Mutating a minibinder against a Pseudogymnoascus hydrophobin

The target is a hydrophobin from an unclassified Pseudogymnoascus, or possibly one domain of it.

Target sequence: MRTSIILAAVALLTPSLAAYTCPSSLGPLNTPKCCVGYSEIDCTDPSEAPKNFSDFLRLCGEANGKDPNCCLVLPGTNSVADCRPAPVTLD

Starting binder: SEEEREEILKYLLEIGKASKEAGWSRREIRRIFRNILRELAKNEGLSPKFARDVYRSAVRQFLRQ

All structures and binding changes here are computed predictions, not lab measurements.

Honestly, the A18Q/N43L mutant looks like an improvement in predicted binding. On the binder's first helix, Gln18 packs against target Pro28, which alanine only grazes. On the second, Leu43 trades asparagine's hydrogen bond to target Ser79 for packing against Thr77. Better coverage of these target loops may explain the gain, though neither mutation is tested alone. Both go into the working design.

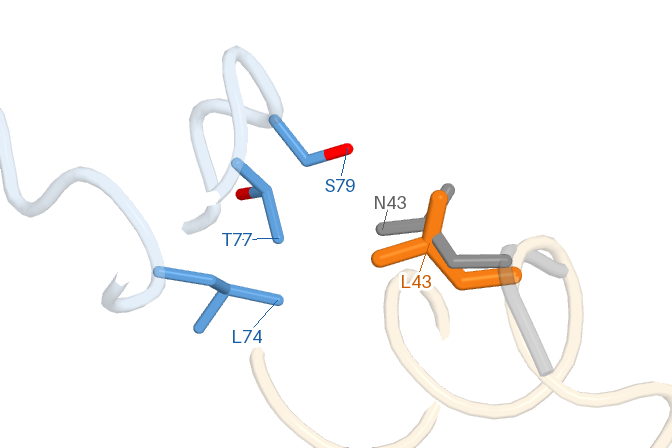
N43L near target Leu74, Thr77 and Ser79, with the old side chain gray, the new one orange and target residues blue. Only one of the repeated predictions is pictured each time, with dashes for its possible hydrogen bonds; the text follows the consensus of the predictions, so the two can differ.

In the S19E/E28Q variant, the modelled bond with the target is far weaker than in the working design. Binder Glu19 gains contact with target Pro28, and binder Trp24 hydrogen-bonds to the target's Ser25 backbone. However, neutral Gln28 loses glutamate's salt bridge to target Arg84. That loss could hurt, as could pressing a charge against a nonpolar proline ring.

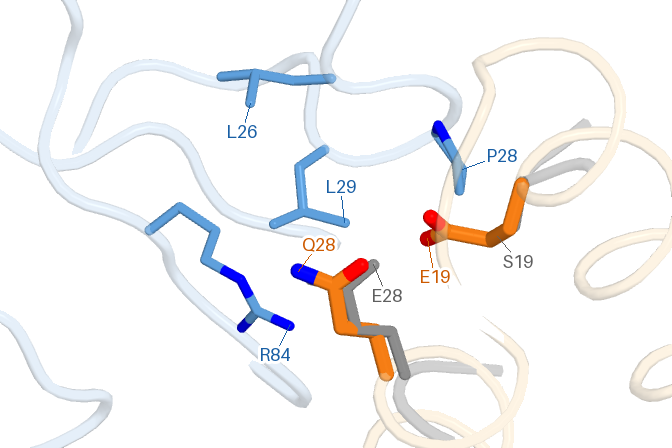
S19E/E28Q with target Leu26, Pro28, Leu29 and Arg84.

Predicted binding verdict, I36Y/E39R in the binder: worsened. On the second helix, Ile36 covers target Leu72 and Leu74, whereas tyrosine meets Leu74 and Ala81. Binder Arg39 adds contacts, including a hydrogen bond to the target's Val80 backbone, but binder Tyr11 comes off Leu74. The larger residues may disturb a snug hydrophobic fit.

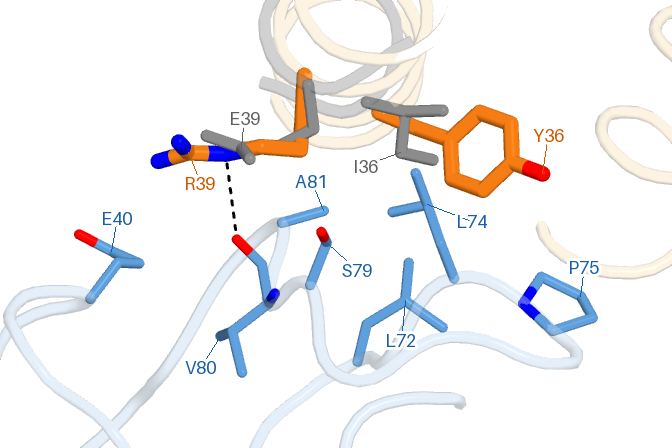
I36Y/E39R among target Leu72, Leu74, Val80 and Ala81.

The E39K/R64A form of the binder is predicted to grip the target about as tightly. Lys39 rests on target Ala81 as glutamate does, suggesting that the side chain's carbon stem matters more than its charge. Position 64, on the binder's third helix, has no lasting target contact either way. Neither mutation is kept.

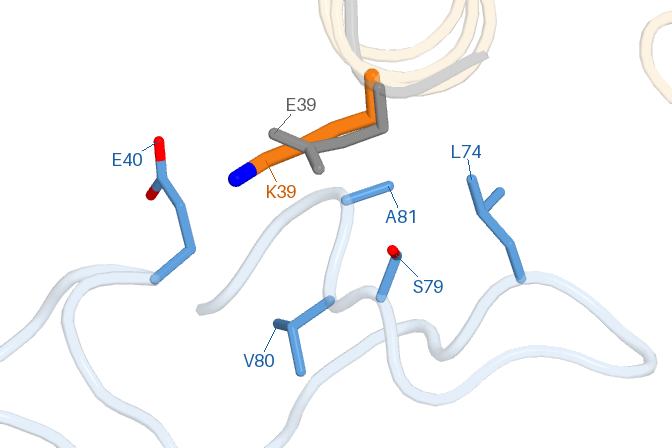
E39K near target Glu40, Leu74 and Ala81.

The E28K/L40G mutant looks like a step backward in the prediction. Binder Lys28 replaces the salt bridge to target Arg84 with a nearby positive charge, while Gly40 gives up most of leucine's contact with target Leu74. Repulsion and lost hydrophobic packing are both plausible costs, and glycine also tends to loosen helices.

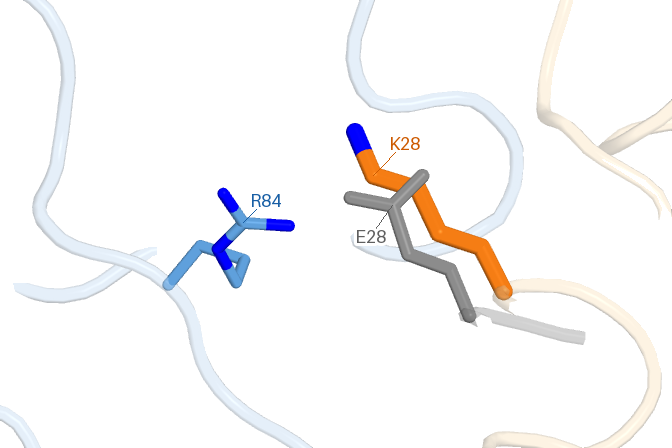
E28K beside target Arg84.

In the W24D/L43Y variant, computed binding is weaker than in the working design. Trp24, in the binder's loop, lies against target Leu26 and Arg84. Aspartate instead forms a salt bridge with Arg84, while binder Glu28 loses its own and Ile32 leaves target Leu72. Binder Tyr43 keeps target Thr77 and adds Ser79, apparently too little to compensate.

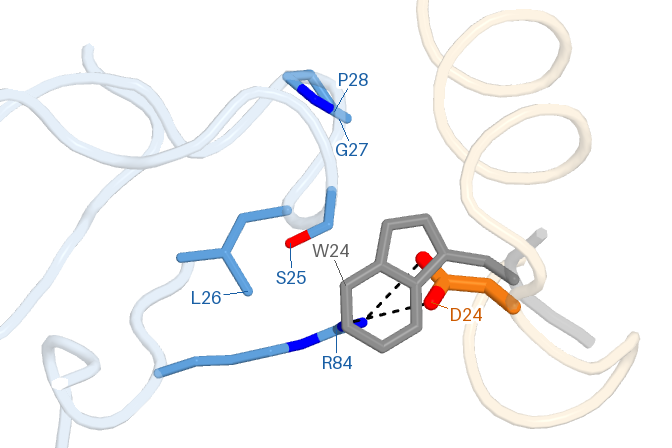
W24D with target Leu26, Pro28 and Arg84.

The computed verdict on L9I/I32L is improved binding. Binder position 9 has no regular target contact before or after. Leu32 keeps isoleucine's packing against target Asp82 but not Leu72, and binder Gln18 comes off target Pro28. Binder Arg31 loses both a salt bridge to Asp82 and its proximity to target Arg84. Less repulsion might help, but the contacts don't really explain the gain. Both mutations join the working design.

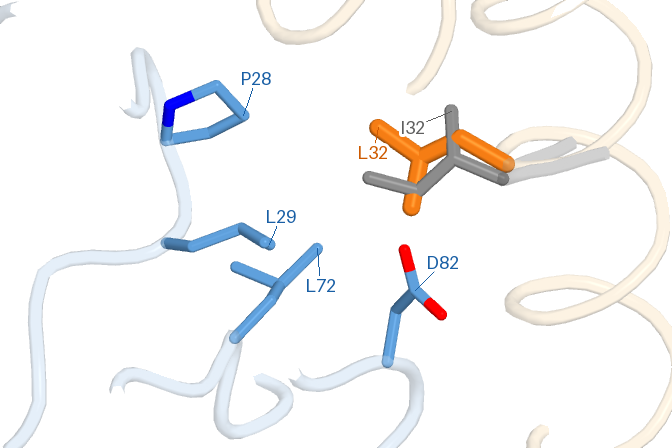
I32L among target Pro28, Leu29, Leu72 and Asp82.

The Y11E/N35H form is expected to hold the target far less tightly. In the working design, Tyr11 lies against target Leu74 and Pro75, and Asn35 hydrogen-bonds to target Asp82. The variant cannot be placed reliably, so its contacts are unknown. Glutamate seems a poor substitute for a ring on that nonpolar patch, though histidine may contribute too.

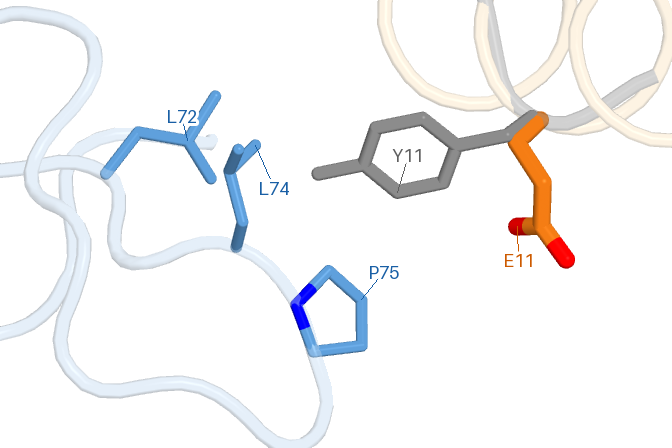
Y11E laid onto the earlier design's pose, near target Leu72, Leu74 and Pro75.

Honestly, the A22E/L32P mutant looks like a big step backward for predicted binding. Binder Ala22 normally sits against target Ser25, and binder Leu32 against target Asp82, but no trustworthy arrangement emerges for the mutant. Proline probably disrupts the second helix, and glutamate may crowd a spot that fits alanine.

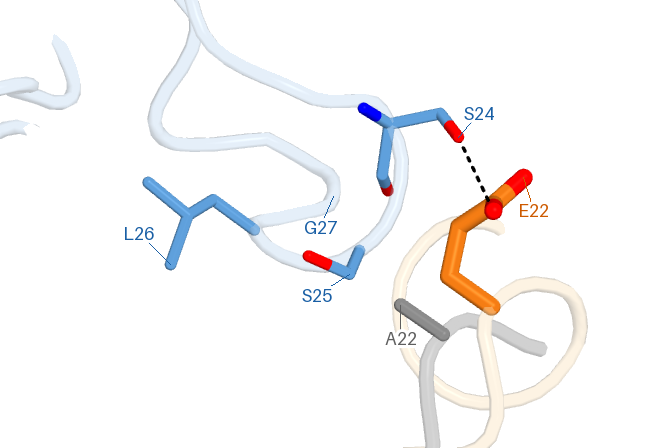
A22E beside target Ser24, Ser25, Leu26 and Gly27.

In the R26K/E39V variant, the modelled bond is about as strong as in the working design. Binder position 26 has no persistent target contact with either residue. Val39 retains the contact with target Ala81 and adds Leu74, so extra nonpolar contact does not automatically pay off. The working design stays unchanged.

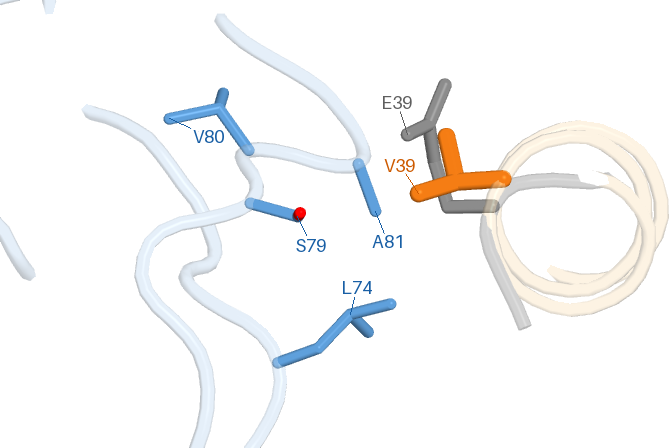
E39V with target Leu74, Ser79, Val80 and Ala81.

Predicted binding verdict, E6R/Y11W: worsened. Neither residue at binder position 6 engages the target consistently. Trp11 covers target Leu74 and Pro75 just as tyrosine does, but binder Ile36 loses Leu74. The bigger ring may keep its own contacts at a neighbor's expense.

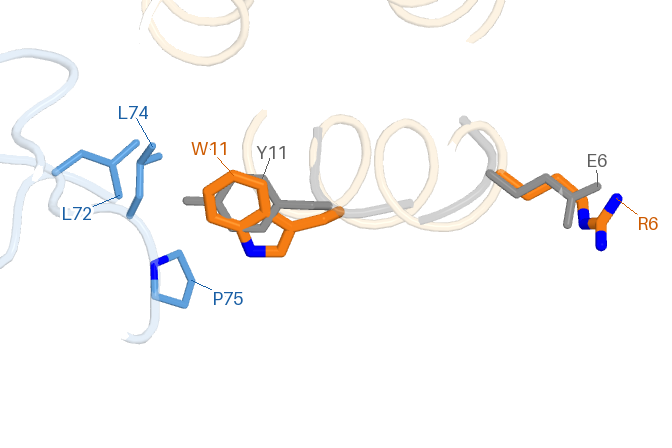
E6R/Y11W with target Leu72, Leu74 and Pro75.

The S19A/R38P form is predicted to grip far less tightly. Ala19 settles against target Pro28, which serine only brushes, and binder Gln18 returns there too. Pro38 loses arginine's faint contact with target Ala81, and binder Ile36 comes off target Leu74. Proline lacks the backbone hydrogen a helix needs, so distortion of the second helix is the likely problem.

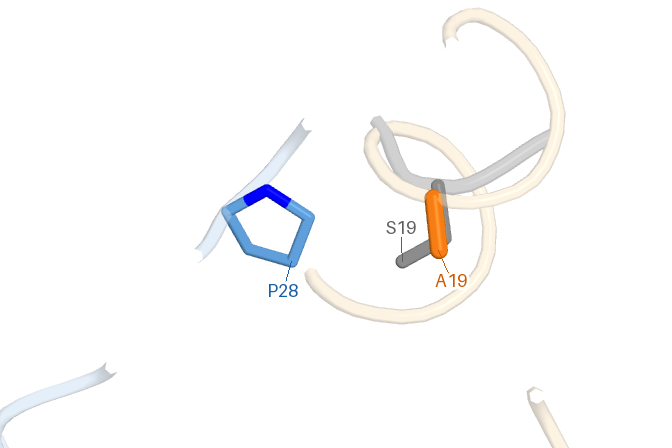
S19A beside target Pro28.

The N35Y/E39I mutant looks like a major setback in the prediction. It replaces the binder's hydrogen-bond donor to target Asp82 and its contact with target Ala81, a helical turn apart. Two bulky hydrophobic residues might fit poorly together here, but without a dependable placement of the binder, that remains a guess.

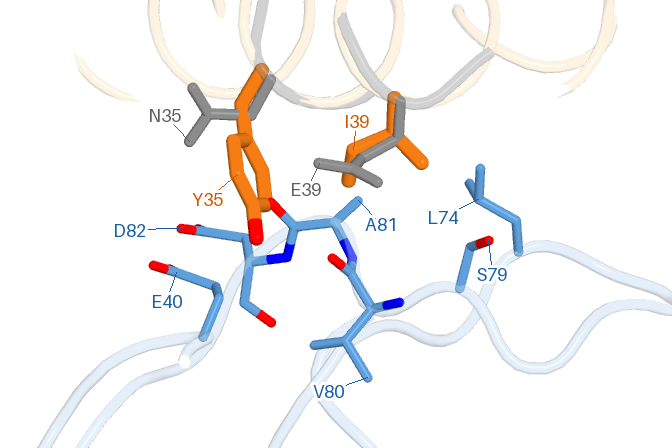
N35Y/E39I laid onto the earlier design's pose, near target Leu74, Ala81 and Asp82.

In the N35Y/L40W variant, expected binding roughly matches the working design. Tyr35 packs against target Asp82 in place of the hydrogen bond, while Trp40 only skims target Leu74, which leucine covers. Binder Tyr11 also loses Leu74, and target Arg84 loses binder Trp24 while coming near binder Arg31. These contacts don't explain why the prediction holds up. Neither mutation is carried forward.

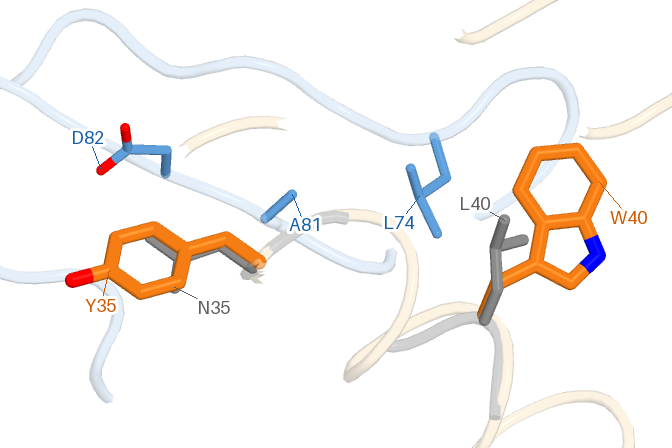
N35Y/L40W with target Leu74, Ala81 and Asp82.

The computed verdict on S19A/E44L is steady binding. Alanine again meets target Pro28 more fully than serine, and binder Gln18 joins it, but binder Trp24 loses target Leu26. Binder position 44 makes no lasting contact either way. The gains and the loss may cancel, and the pair is not kept.

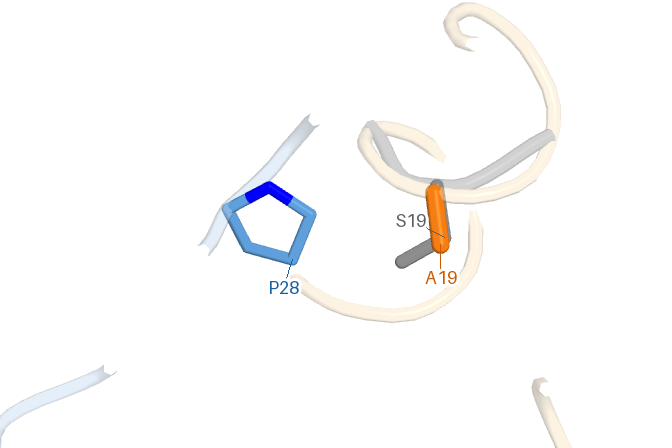
S19A next to target Pro28.

The I36R/E39K form is expected to hold on far less tightly, and its position on the target is uncertain. Lysine at binder position 39, by target Ala81, is tolerated in E39K/R64A, so suspicion falls on Arg36. It would put a charge where isoleucine nestles against the target's greasy Leu72 and Leu74.

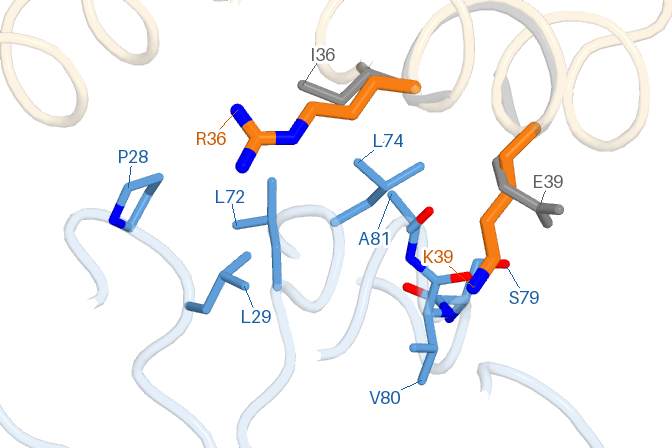
I36R/E39K laid onto the earlier design's pose, near target Leu72, Leu74 and Ala81.

Honestly, the Y11W/L43R mutant looks like a step down in predicted affinity. Arg43 exchanges leucine's contact with target Thr77 for packing and a hydrogen bond at Ser79, and binder Glu39 shifts from target Ala81 to Leu74. Trp11 keeps tyrosine's partners, yet binder Ile36 again loses Leu74. The repeat points toward tryptophan, although it is never tested alone.

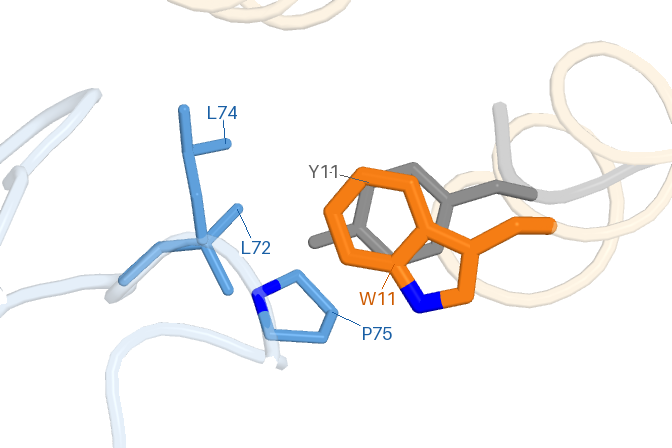
Y11W with target Leu72, Leu74 and Pro75.

In the R5M/S19A variant, the modelled bond is stronger than in the working design. Binder position 5 has no regular target contact as either residue. Ala19 and Gln18 both pack against target Pro28, this time with no packing lost elsewhere, although binder Arg31 nears target Arg84. Alanine plausibly suits the proline ring better than polar serine, but S19A/E44L shows no gain, so Met5 may matter too. Both mutations enter the working design.

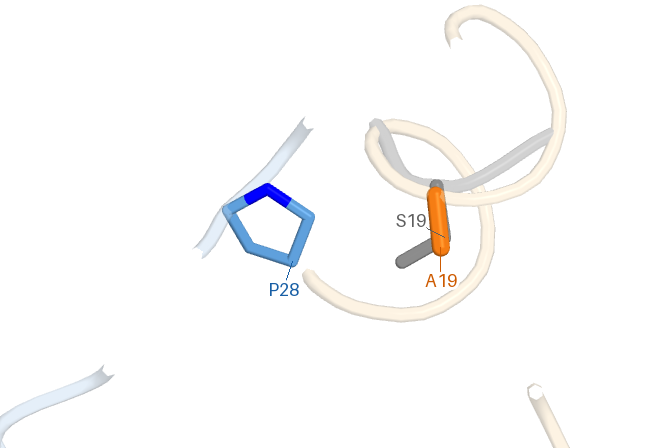
S19A alongside target Pro28.

Predicted binding verdict, E28D/N35Y: much worse. The binder adopts a different pose, with Asp28 only brushing target Ser54, Leu57 and Arg58, and the Arg84 salt bridge gone. Whereas Asn35 lightly touches target Ala81 and Asp82, Tyr35 lies on a target patch including Phe53, Leu57 and Val88, hydrogen-bonding to the Pro68 and Ala86 backbones. Aspartate may be too short for the original bridge, but the move makes blame hard to assign.

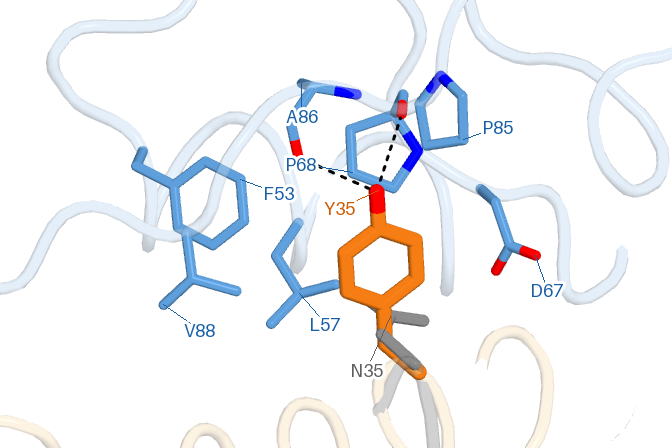
N35Y with the old binder laid onto the new pose, near target Phe53, Leu57, Pro68, Ala86 and Val88.

The best design overall carries R5M/L9I/A18Q/S19A/I32L/N43L. It has a confidently modelled interface and is predicted to bind far better than the start.

Final binder: SEEEMEEIIKYLLEIGKQAKEAGWSRREIRRLFRNILRELAKLEGLSPKFARDVYRSAVRQFLRQ

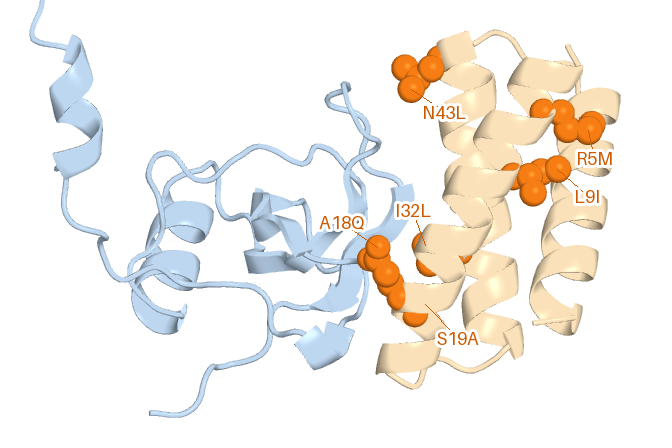
The final complex, with the target pale blue, the binder pale orange and side chains that differ from the start as orange spheres.

The predictions favor a binder that covers the target's nonpolar patches with closely fitting side chains. Around target Leu72, Leu74 and Pro75, that means tyrosine at binder position 11 and aliphatic residues at 15, 36 and 40. Around target Pro28, binder Ile15 is joined by Gln18, a small nonpolar Ala19 and the large ring of Trp24. Leucines at binder positions 32 and 43 meet target Asp82 and Thr77 respectively, though each kept mutation has support only as part of a pair.

The predictions also favor glutamate at binder position 28, opposite target Arg84, since every variant replacing it fares worse. Binder position 39 is more forgiving, accepting lysine or valine, while asparagine is the safer choice at 35. They argue against proline within the second helix, charges at binder positions 11, 19, 24 and 36, larger rings at 11 or 36, and glycine at 40.